# Mutating a minibinder against a HutD family protein

The target is a HutD family protein from an unclassified Caballeronia.

Target sequence: MNLALIRGDALVASPWKNGGGITREVAAQAQAWRASVADIDRPGPFSRFDGIDRVLVLLDGAGLVLGEQVVGQALELARFAGETPIDAQLTDGPVRVFNLMTQRDAARASVDIWHAPGTRVVRGDTVLLHCARGTLDVRVGETHISLTKMDTLRIEDARAIEVGMQGDGALLCASLETQVRS

Starting binder sequence: MTVEEIIKRFRRYLFMLQAKSDQGDPEYERYREAFNKAIKEGDVEEMRRLYEEIKRKYEEENS

Computed backbone of the complex, before any changes:
Amino acid sequence: MNLALIRGDALVASPWKNGGGITREVAAQAQAWRASVADIDRPGPFSRFDGIDRVLVLLDGAGLVLGEQVVGQALELARFAGETPIDAQLTDGPVRVFNLMTQRDAARASVDIWHAPGTRVVRGDTVLLHCARGTLDVRVGETHISLTKMDTLRIEDARAIEVGMQGDGALLCASLETQVRS
Amino acid sequence: MTVEEIIKRFRRYLFMLQAKSDQGDPEYERYREAFNKAIKEGDVEEMRRLYEEIKRKYEEENS
Repeated sequence: MNLALIRGDALVASPWKNGGGITREVAAQAQAWRASVADIDRPGPFSRFDGIDRVLVLLDGAGLVLGEQVVGQALELARFAGETPIDAQLTDGPVRVFNLMTQRDAARASVDIWHAPGTRVVRGDTVLLHCARGTLDVRVGETHISLTKMDTLRIEDARAIEVGMQGDGALLCASLETQVRS
Repeated sequence: MTVEEIIKRFRRYLFMLQAKSDQGDPEYERYREAFNKAIKEGDVEEMRRLYEEIKRKYEEENS
């Protein structure tokens, strides 16, 4: 089990060609999955990705409409296939979203929101604990790590690892399993 | 290279080129459409041509 702290203030902003937003990559595993945070400043059609599954979580802003799905509550999530044609609309002004894309034939992901305080057991080839709100003190074994909004703790090879969390806020928990192509 | 492998690699290169933007680039949407048309028509030579083209674009942008 290896731990890496990915600081929010170290994430590299990549402006979109169309000027409608910015993406910051949080973490990735080549040709298997990618996690990012996007600022979406105007409505428009989403890129379509054959063979990709997506999870999108509202981090900031009033919300967005993704076809028939409405994401209007803080930390609410939507799941959809990358092939889905979506002309995204903004409910009221810009939003910030967490975006997890997985190559359907190489990875599976589960994503949920974990509100402080508490303890849970995490599992995955990779686990991402993204601080979506507040400031949290996270304990993994004897290691204590302070997370503020936009920080991410990356845990490799989590084999039922106990994680403790204190403070006021929430973690976005993404558990990723990668598969070897048969 | 098999047809299945061409499909897999094309889709992965296109994804890597677009993954930093949630709003689509018409150029890459045209690539996606052309490739899917070639699949539907069984046009393996066009599939290979499009794969080589998208691979080259990836290499140019990530050199």

All structures here, and every gain, loss or tie in binding, are computed estimates rather than measurements.

## Step 1

If you tried Ser21 to Gln in the binder, what would you anticipate for binding?

Prediction: An improvement.

In the binder's loop, Ser21 rests against target Trp16, and its backbone hydrogen-bonds to target Ser47. Gln keeps these contacts and adds hydrogen bonds to the backbone of target Pro15 and Lys17, so its longer reach may help. Next door, binder Asp22 trades contact with target Phe46 for a hydrogen bond to target Thr23. This variant becomes the parent, the best design so far, on which further mutations are made.

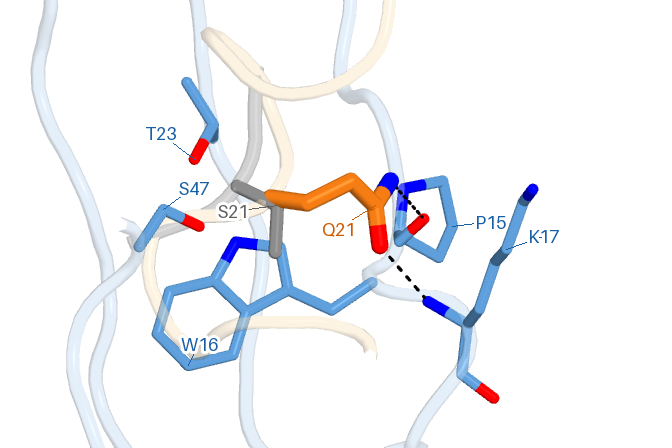
Ser21 to Gln near target Pro15, Trp16, Lys17 and Ser47, with the old side chain gray, the new one orange and target residues blue. Throughout, dashed lines are the polar contacts of just the one model drawn; the text counts only contacts that most of the models share.

## Step 2

Would you expect Arg11 to Tyr to help the binder engage the target?

Prediction: No, it should hinder engagement.

Both residues lie against target Asp50 from helix 1, but Tyr lacks the positive charge that probably suits this acidic neighbor. Hydrogen bonds from binder Asn36 to Asp50 and from the binder's Lys20 backbone to target Thr23 also disappear. Arg11 stays.

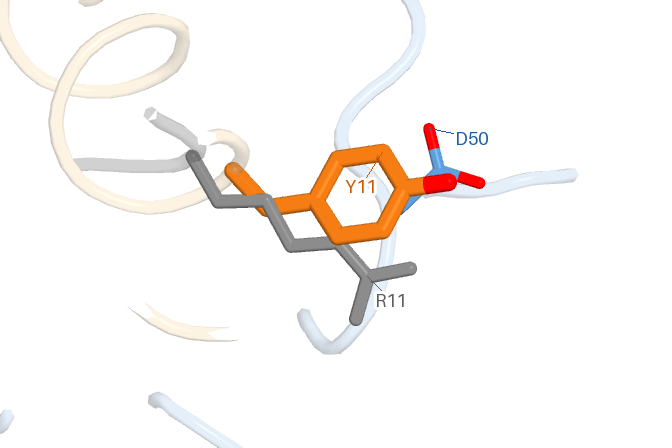
Arg11 to Tyr beside target Asp50.

## Step 3

Does a variant combining Arg11 to Asn, Ala19 to Glu, Asp22 to Ser and Arg32 to Asn bind better or worse than the parent?

Prediction: Far worse.

No reliable bound arrangement emerges, so only the old contacts offer clues. In the parent, binder Arg11 and Arg32 meet target Asp50, with Arg32 forming a salt bridge. In the loop, Ala19 touches target Arg34 and Asp22 pairs with target Arg54. Losing complementary charges is a plausible cause, but no single mutation can be blamed. All are discarded.

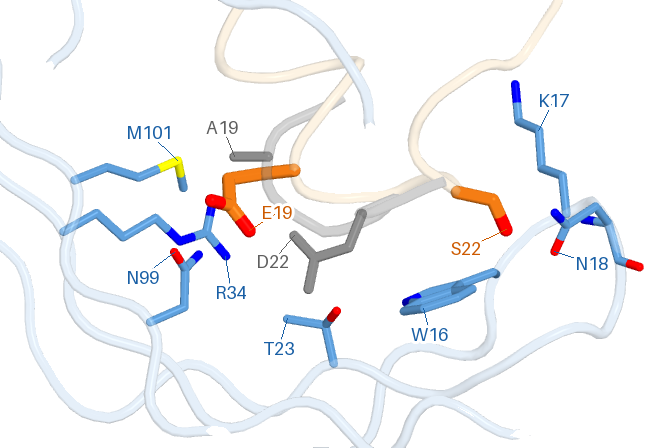
Asp22 to Ser and Ala19 to Glu, overlaid on the parent's pose near target Trp16, Thr23 and Arg34.

## Step 4

Is the Gln21 to Val variant worse at binding than the parent?

Prediction: No, it is equivalent.

Val gives up the hydrogen bonds to the backbone of target Pro15 and Lys17, while still touching target Trp16 and bonding through its backbone to target Ser47. Those lost bonds therefore look dispensable. Perhaps both Gln and Val cover the tryptophan better than Ser does. The parent keeps Gln21.

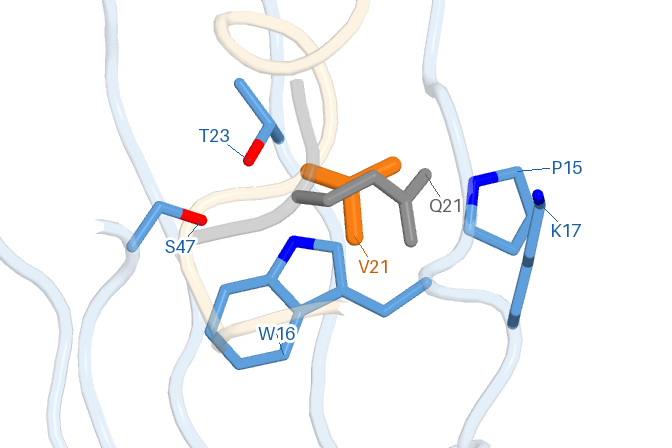
Gln21 to Val near target Pro15, Trp16, Lys17 and Ser47.

## Step 5

What would you anticipate from Arg12 to Lys?

Prediction: Essentially no change in binding.

Either long, positive side chain reaches from helix 1 to target Gln31, and Arg12 stays. Binder Asp22 loses its hydrogen bond to target Thr23, as it also does in step 4, suggesting that this bond matters little.

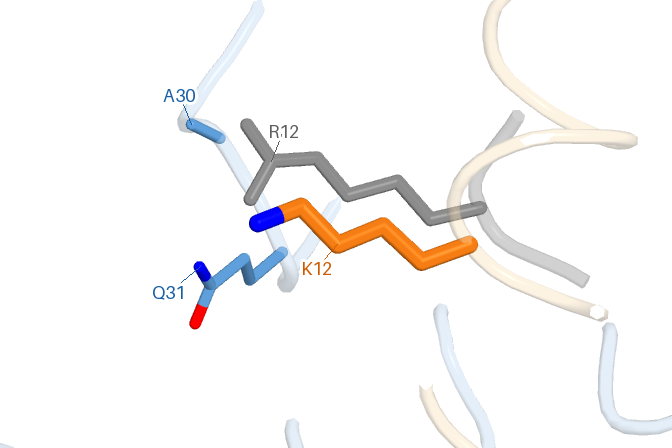
Arg12 to Lys beside target Ala30 and Gln31.

## Step 6

Would you expect Asn36 to Trp to help engagement?

Prediction: No, it should weaken it.

From helix 2, Asn36 hydrogen-bonds to target Asp50. The bulky Trp finds no lasting contact with the target, so the likely cost is a polar interaction lost with nothing in return. Asn36 is retained.

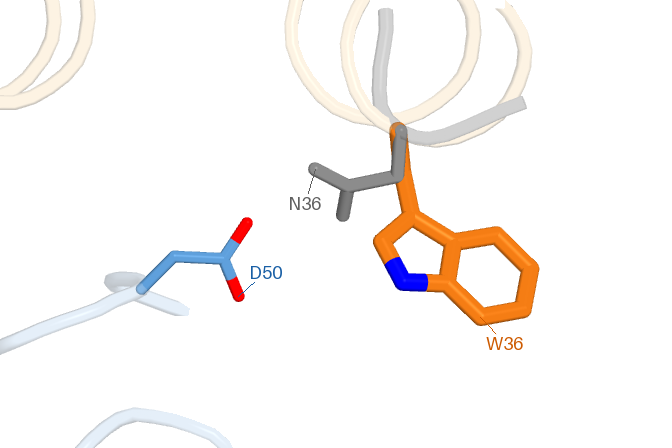
Asn36 to Trp near target Asp50.

## Step 7

Suppose you are considering a variant with Phe15 to Val, Ala19 to Glu, Gln21 to Leu and Gln23 to Leu. Does it bind better or worse?

Prediction: Binding drops sharply.

The variant has no dependable placement on the target. In the parent, Phe15 of helix 1 covers target Phe49, Ile52 and Met101, and loop residue Gln23 hydrogen-bonds to target Asn18 and the Arg42 backbone. Val offers less nonpolar surface, and Leu side chains cannot hydrogen-bond. Either could matter, as could the mutations at 19 and 21. The parent stands.

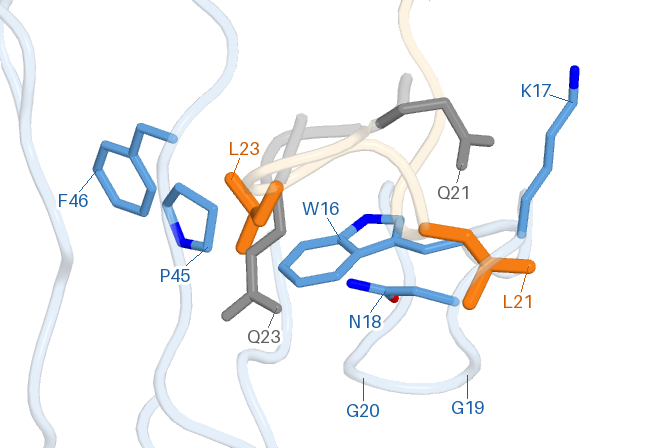
Gln23 to Leu and Gln21 to Leu, overlaid on the parent's pose near target Trp16, Lys17, Asn18 and Pro45.

## Step 8

Is the Glu61 to Ala variant a weaker binder than the parent?

Prediction: No, they are comparable.

Position 61 lies in helix 3, and neither residue holds a persistent contact with the target here, which fits the neutral result. Glu61 remains.

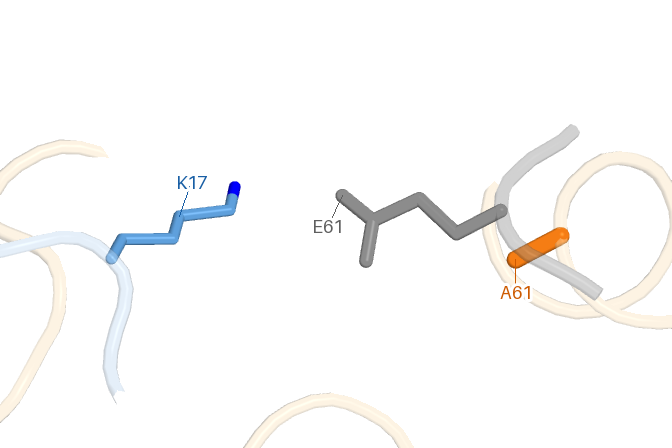
Glu61 to Ala, with target Lys17.

## Step 9

If you tried Ala19 to Val, how would binding respond?

Prediction: It improves.

This loop position touches target Arg34 before and after. Val may fit more snugly against the nonpolar stretch of the arginine side chain, though no new contact partner accounts for the gain. The Val19 variant becomes the parent.

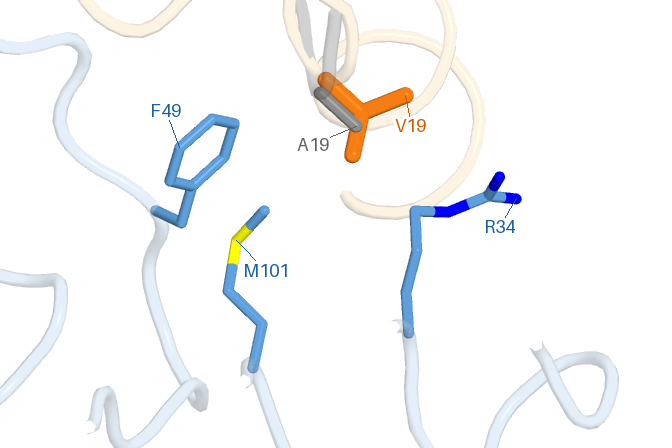
Ala19 to Val near target Arg34, Phe49 and Met101.

## Step 10

Would Lys20 to Arg, Gln21 to Glu, Asn36 to Tyr and Glu61 to Lys together help engagement?

Prediction: No, they should hinder it severely.

The bound geometry becomes too uncertain to read. In the parent, loop residues Lys20 and Gln21 lie along target Ser14, Trp16 and Lys17, Asn36 bonds to target Asp50, and Glu61 now forms a salt bridge with target Lys17. Tyr36 may repeat the problem of Trp36, and Lys61 could repel Lys17, but these effects cannot be separated. None is carried forward.

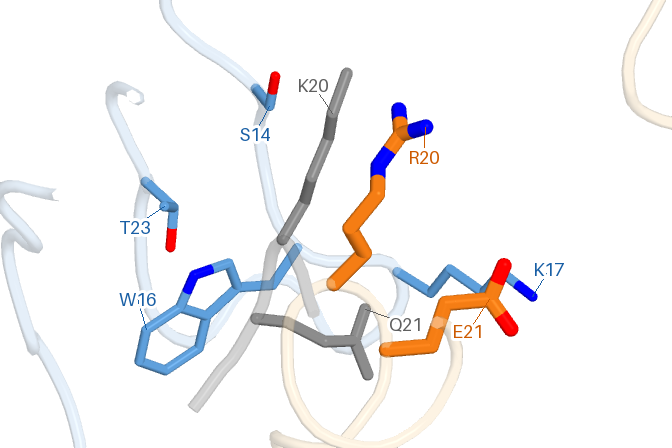
Lys20 to Arg and Gln21 to Glu, overlaid on the parent's pose near target Ser14, Trp16, Lys17 and Thr23.

## Step 11

Does the Glu61 to Leu variant bind better or worse than the parent?

Prediction: Neither, it is about the same.

Leu drops the salt bridge to target Lys17 and settles on no other partner. Binder Lys20 and Gln21 lose some hydrogen bonds, while binder Gln18 gains one to the backbone of target Arg48. The salt bridge appears inessential, and the parent is unchanged.

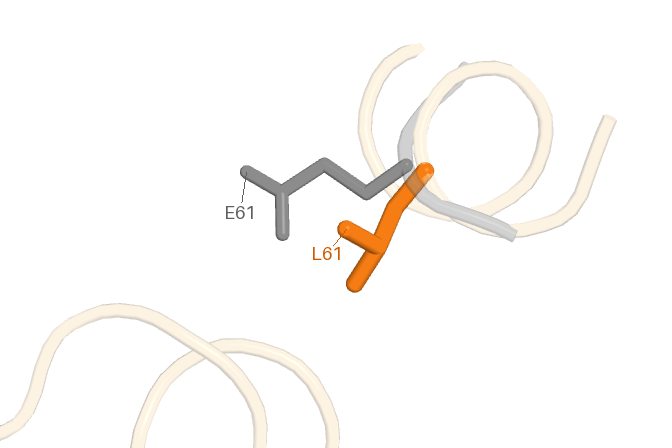
Glu61 to Leu, with the parent binder overlaid on the new pose and no target residue near enough to draw.

## Step 12

Is the Phe15 to Ala variant worse at binding?

Prediction: Yes, it is worse.

The aromatic ring spans target Phe49, Ile52 and Met101, whereas Ala reaches only Phe49. Uncovering this hydrophobic patch probably explains the decline, which comes despite a hydrogen bond gained between binder Gln18 and the target's Arg48 backbone. Phe15 stays.

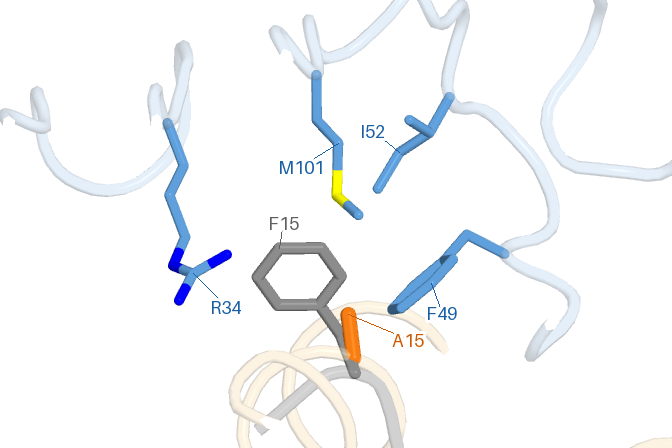
Phe15 to Ala beside target Arg34, Phe49, Ile52 and Met101.

## Step 13

What would you anticipate from combining Val19 to Thr, Asp22 to Glu, Gln23 to Met and Glu61 to Gln?

Prediction: A decline in binding.

Thr19 still touches target Arg34. Glu22 keeps the salt bridge to target Arg54 and also reaches target Ala38 and Asn99. Met23 adds contact with target Phe46 and a backbone bond to Ser47, but forfeits the hydrogen bonds to target Asn18 and the Arg42 backbone. Gln61 loses its hold on target Lys17. The lost bonds at 23 or the more polar residue at 19 may be responsible, though neither is tested alone. The set is rejected.

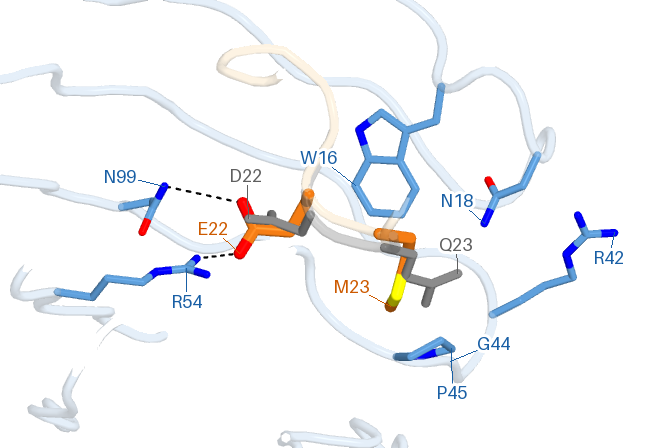
Asp22 to Glu and Gln23 to Met among target Trp16, Asn18, Arg42, Arg54 and Asn99.

## Step 14

Would you expect Gly24 to Ala, Asp25 to Gln, Glu33 to Gln and Glu61 to Leu to help engagement?

Prediction: Yes, they should help.

In the loop, Ala24 keeps the backbone-to-backbone hydrogen bond with target Pro45 and now also rests against that proline. It loses a backbone bond to target Ser47, while binder Gln23 gains one. Gln25 only grazes target Lys17, and Gln33 in helix 2 and Leu61 have no stable partners. Binder Gln18 also bonds to the target's Arg48 backbone.

The added methyl at 24 could improve the fit, and removing acidic groups may help too. Leu61 alone is neutral in step 11, but the credit cannot be assigned further. All four mutations enter the parent.

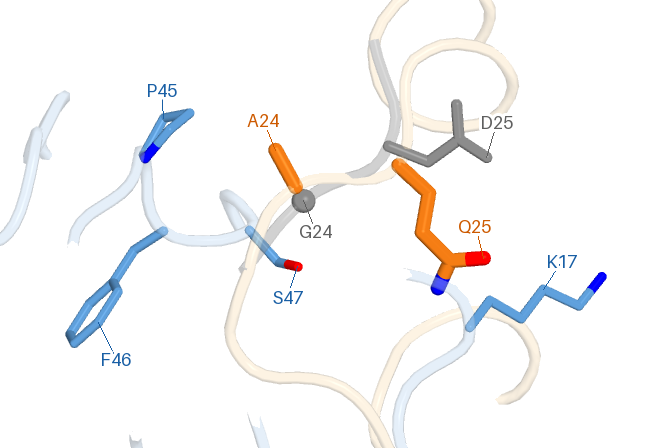
Gly24 to Ala and Asp25 to Gln near target Lys17, Pro45, Phe46 and Ser47.

## Step 15

Does a variant with Asp22 to Leu, Gln23 to Tyr, Arg32 to Phe and Asn36 to Glu bind better or worse?

Prediction: Much worse.

Leu22 picks up target Ile40 and Phe46 but loses the salt bridge to Arg54. Tyr23 spreads across the target's loop from Arg42 to Phe46, yet gives up the hydrogen bond to Asn18. Phe32 abandons the salt bridge to target Asp50, and Glu36 puts a negative charge beside that aspartate. Although binder Arg11 now pairs with Asp50, the extra packing apparently cannot offset poorer charge matching. The variant is dropped.

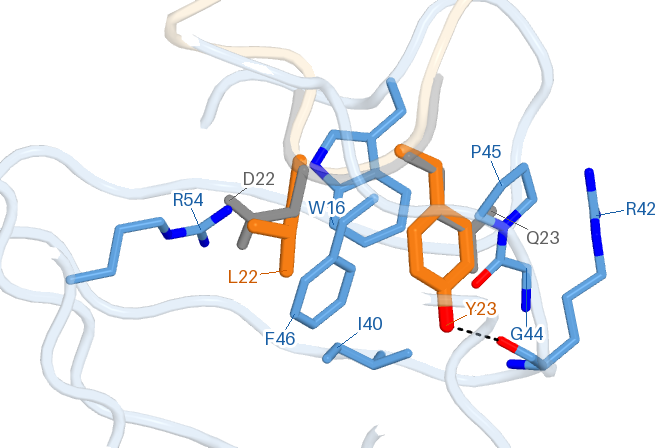
Gln23 to Tyr and Asp22 to Leu among target Trp16, Ile40, Arg42, Phe46 and Arg54.

## What this target wants from a binder

The best design comes from step 14 and is predicted to bind far better than the start, with a confidently modelled interface. It carries Val19, Gln21, Ala24, Gln25, Gln33 and Leu61.

Final binder sequence: MTVEEIIKRFRRYLFMLQVKQDQAQPEYERYRQAFNKAIKEGDVEEMRRLYEEIKRKYEELNS

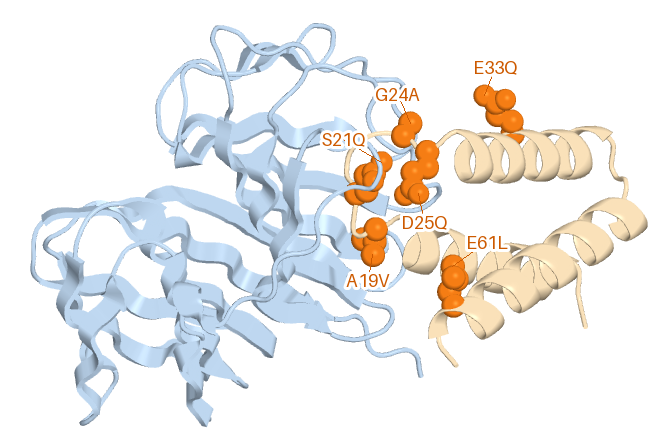
The final complex, with the target pale blue, the binder pale orange and side chains that differ from the start as orange spheres.

The predictions favor a large hydrophobic residue, Phe15, over target Phe49, Ile52 and Met101, and Val19 against target Arg34. Around target Asp50 they favor positive or hydrogen-bonding partners: Arg11, Arg32 and Asn36.

In the binder's loop, they favor Gln or Val at 21 against target Trp16, and backbone hydrogen bonds to target Pro45 and Ser47. They also support an acidic residue at 22 for target Arg54, Gln23 for target Asn18 and the Arg42 backbone, and a small residue at 24. The evidence for positions 22 to 24 and 32 comes only from combined mutations.

Position 12 tolerates Lys, and position 61 tolerates Ala or Leu. The predictions argue against shrinking Phe15, placing aromatic residues at 11 or 36, or trading matched charges and hydrogen bonds for bulk.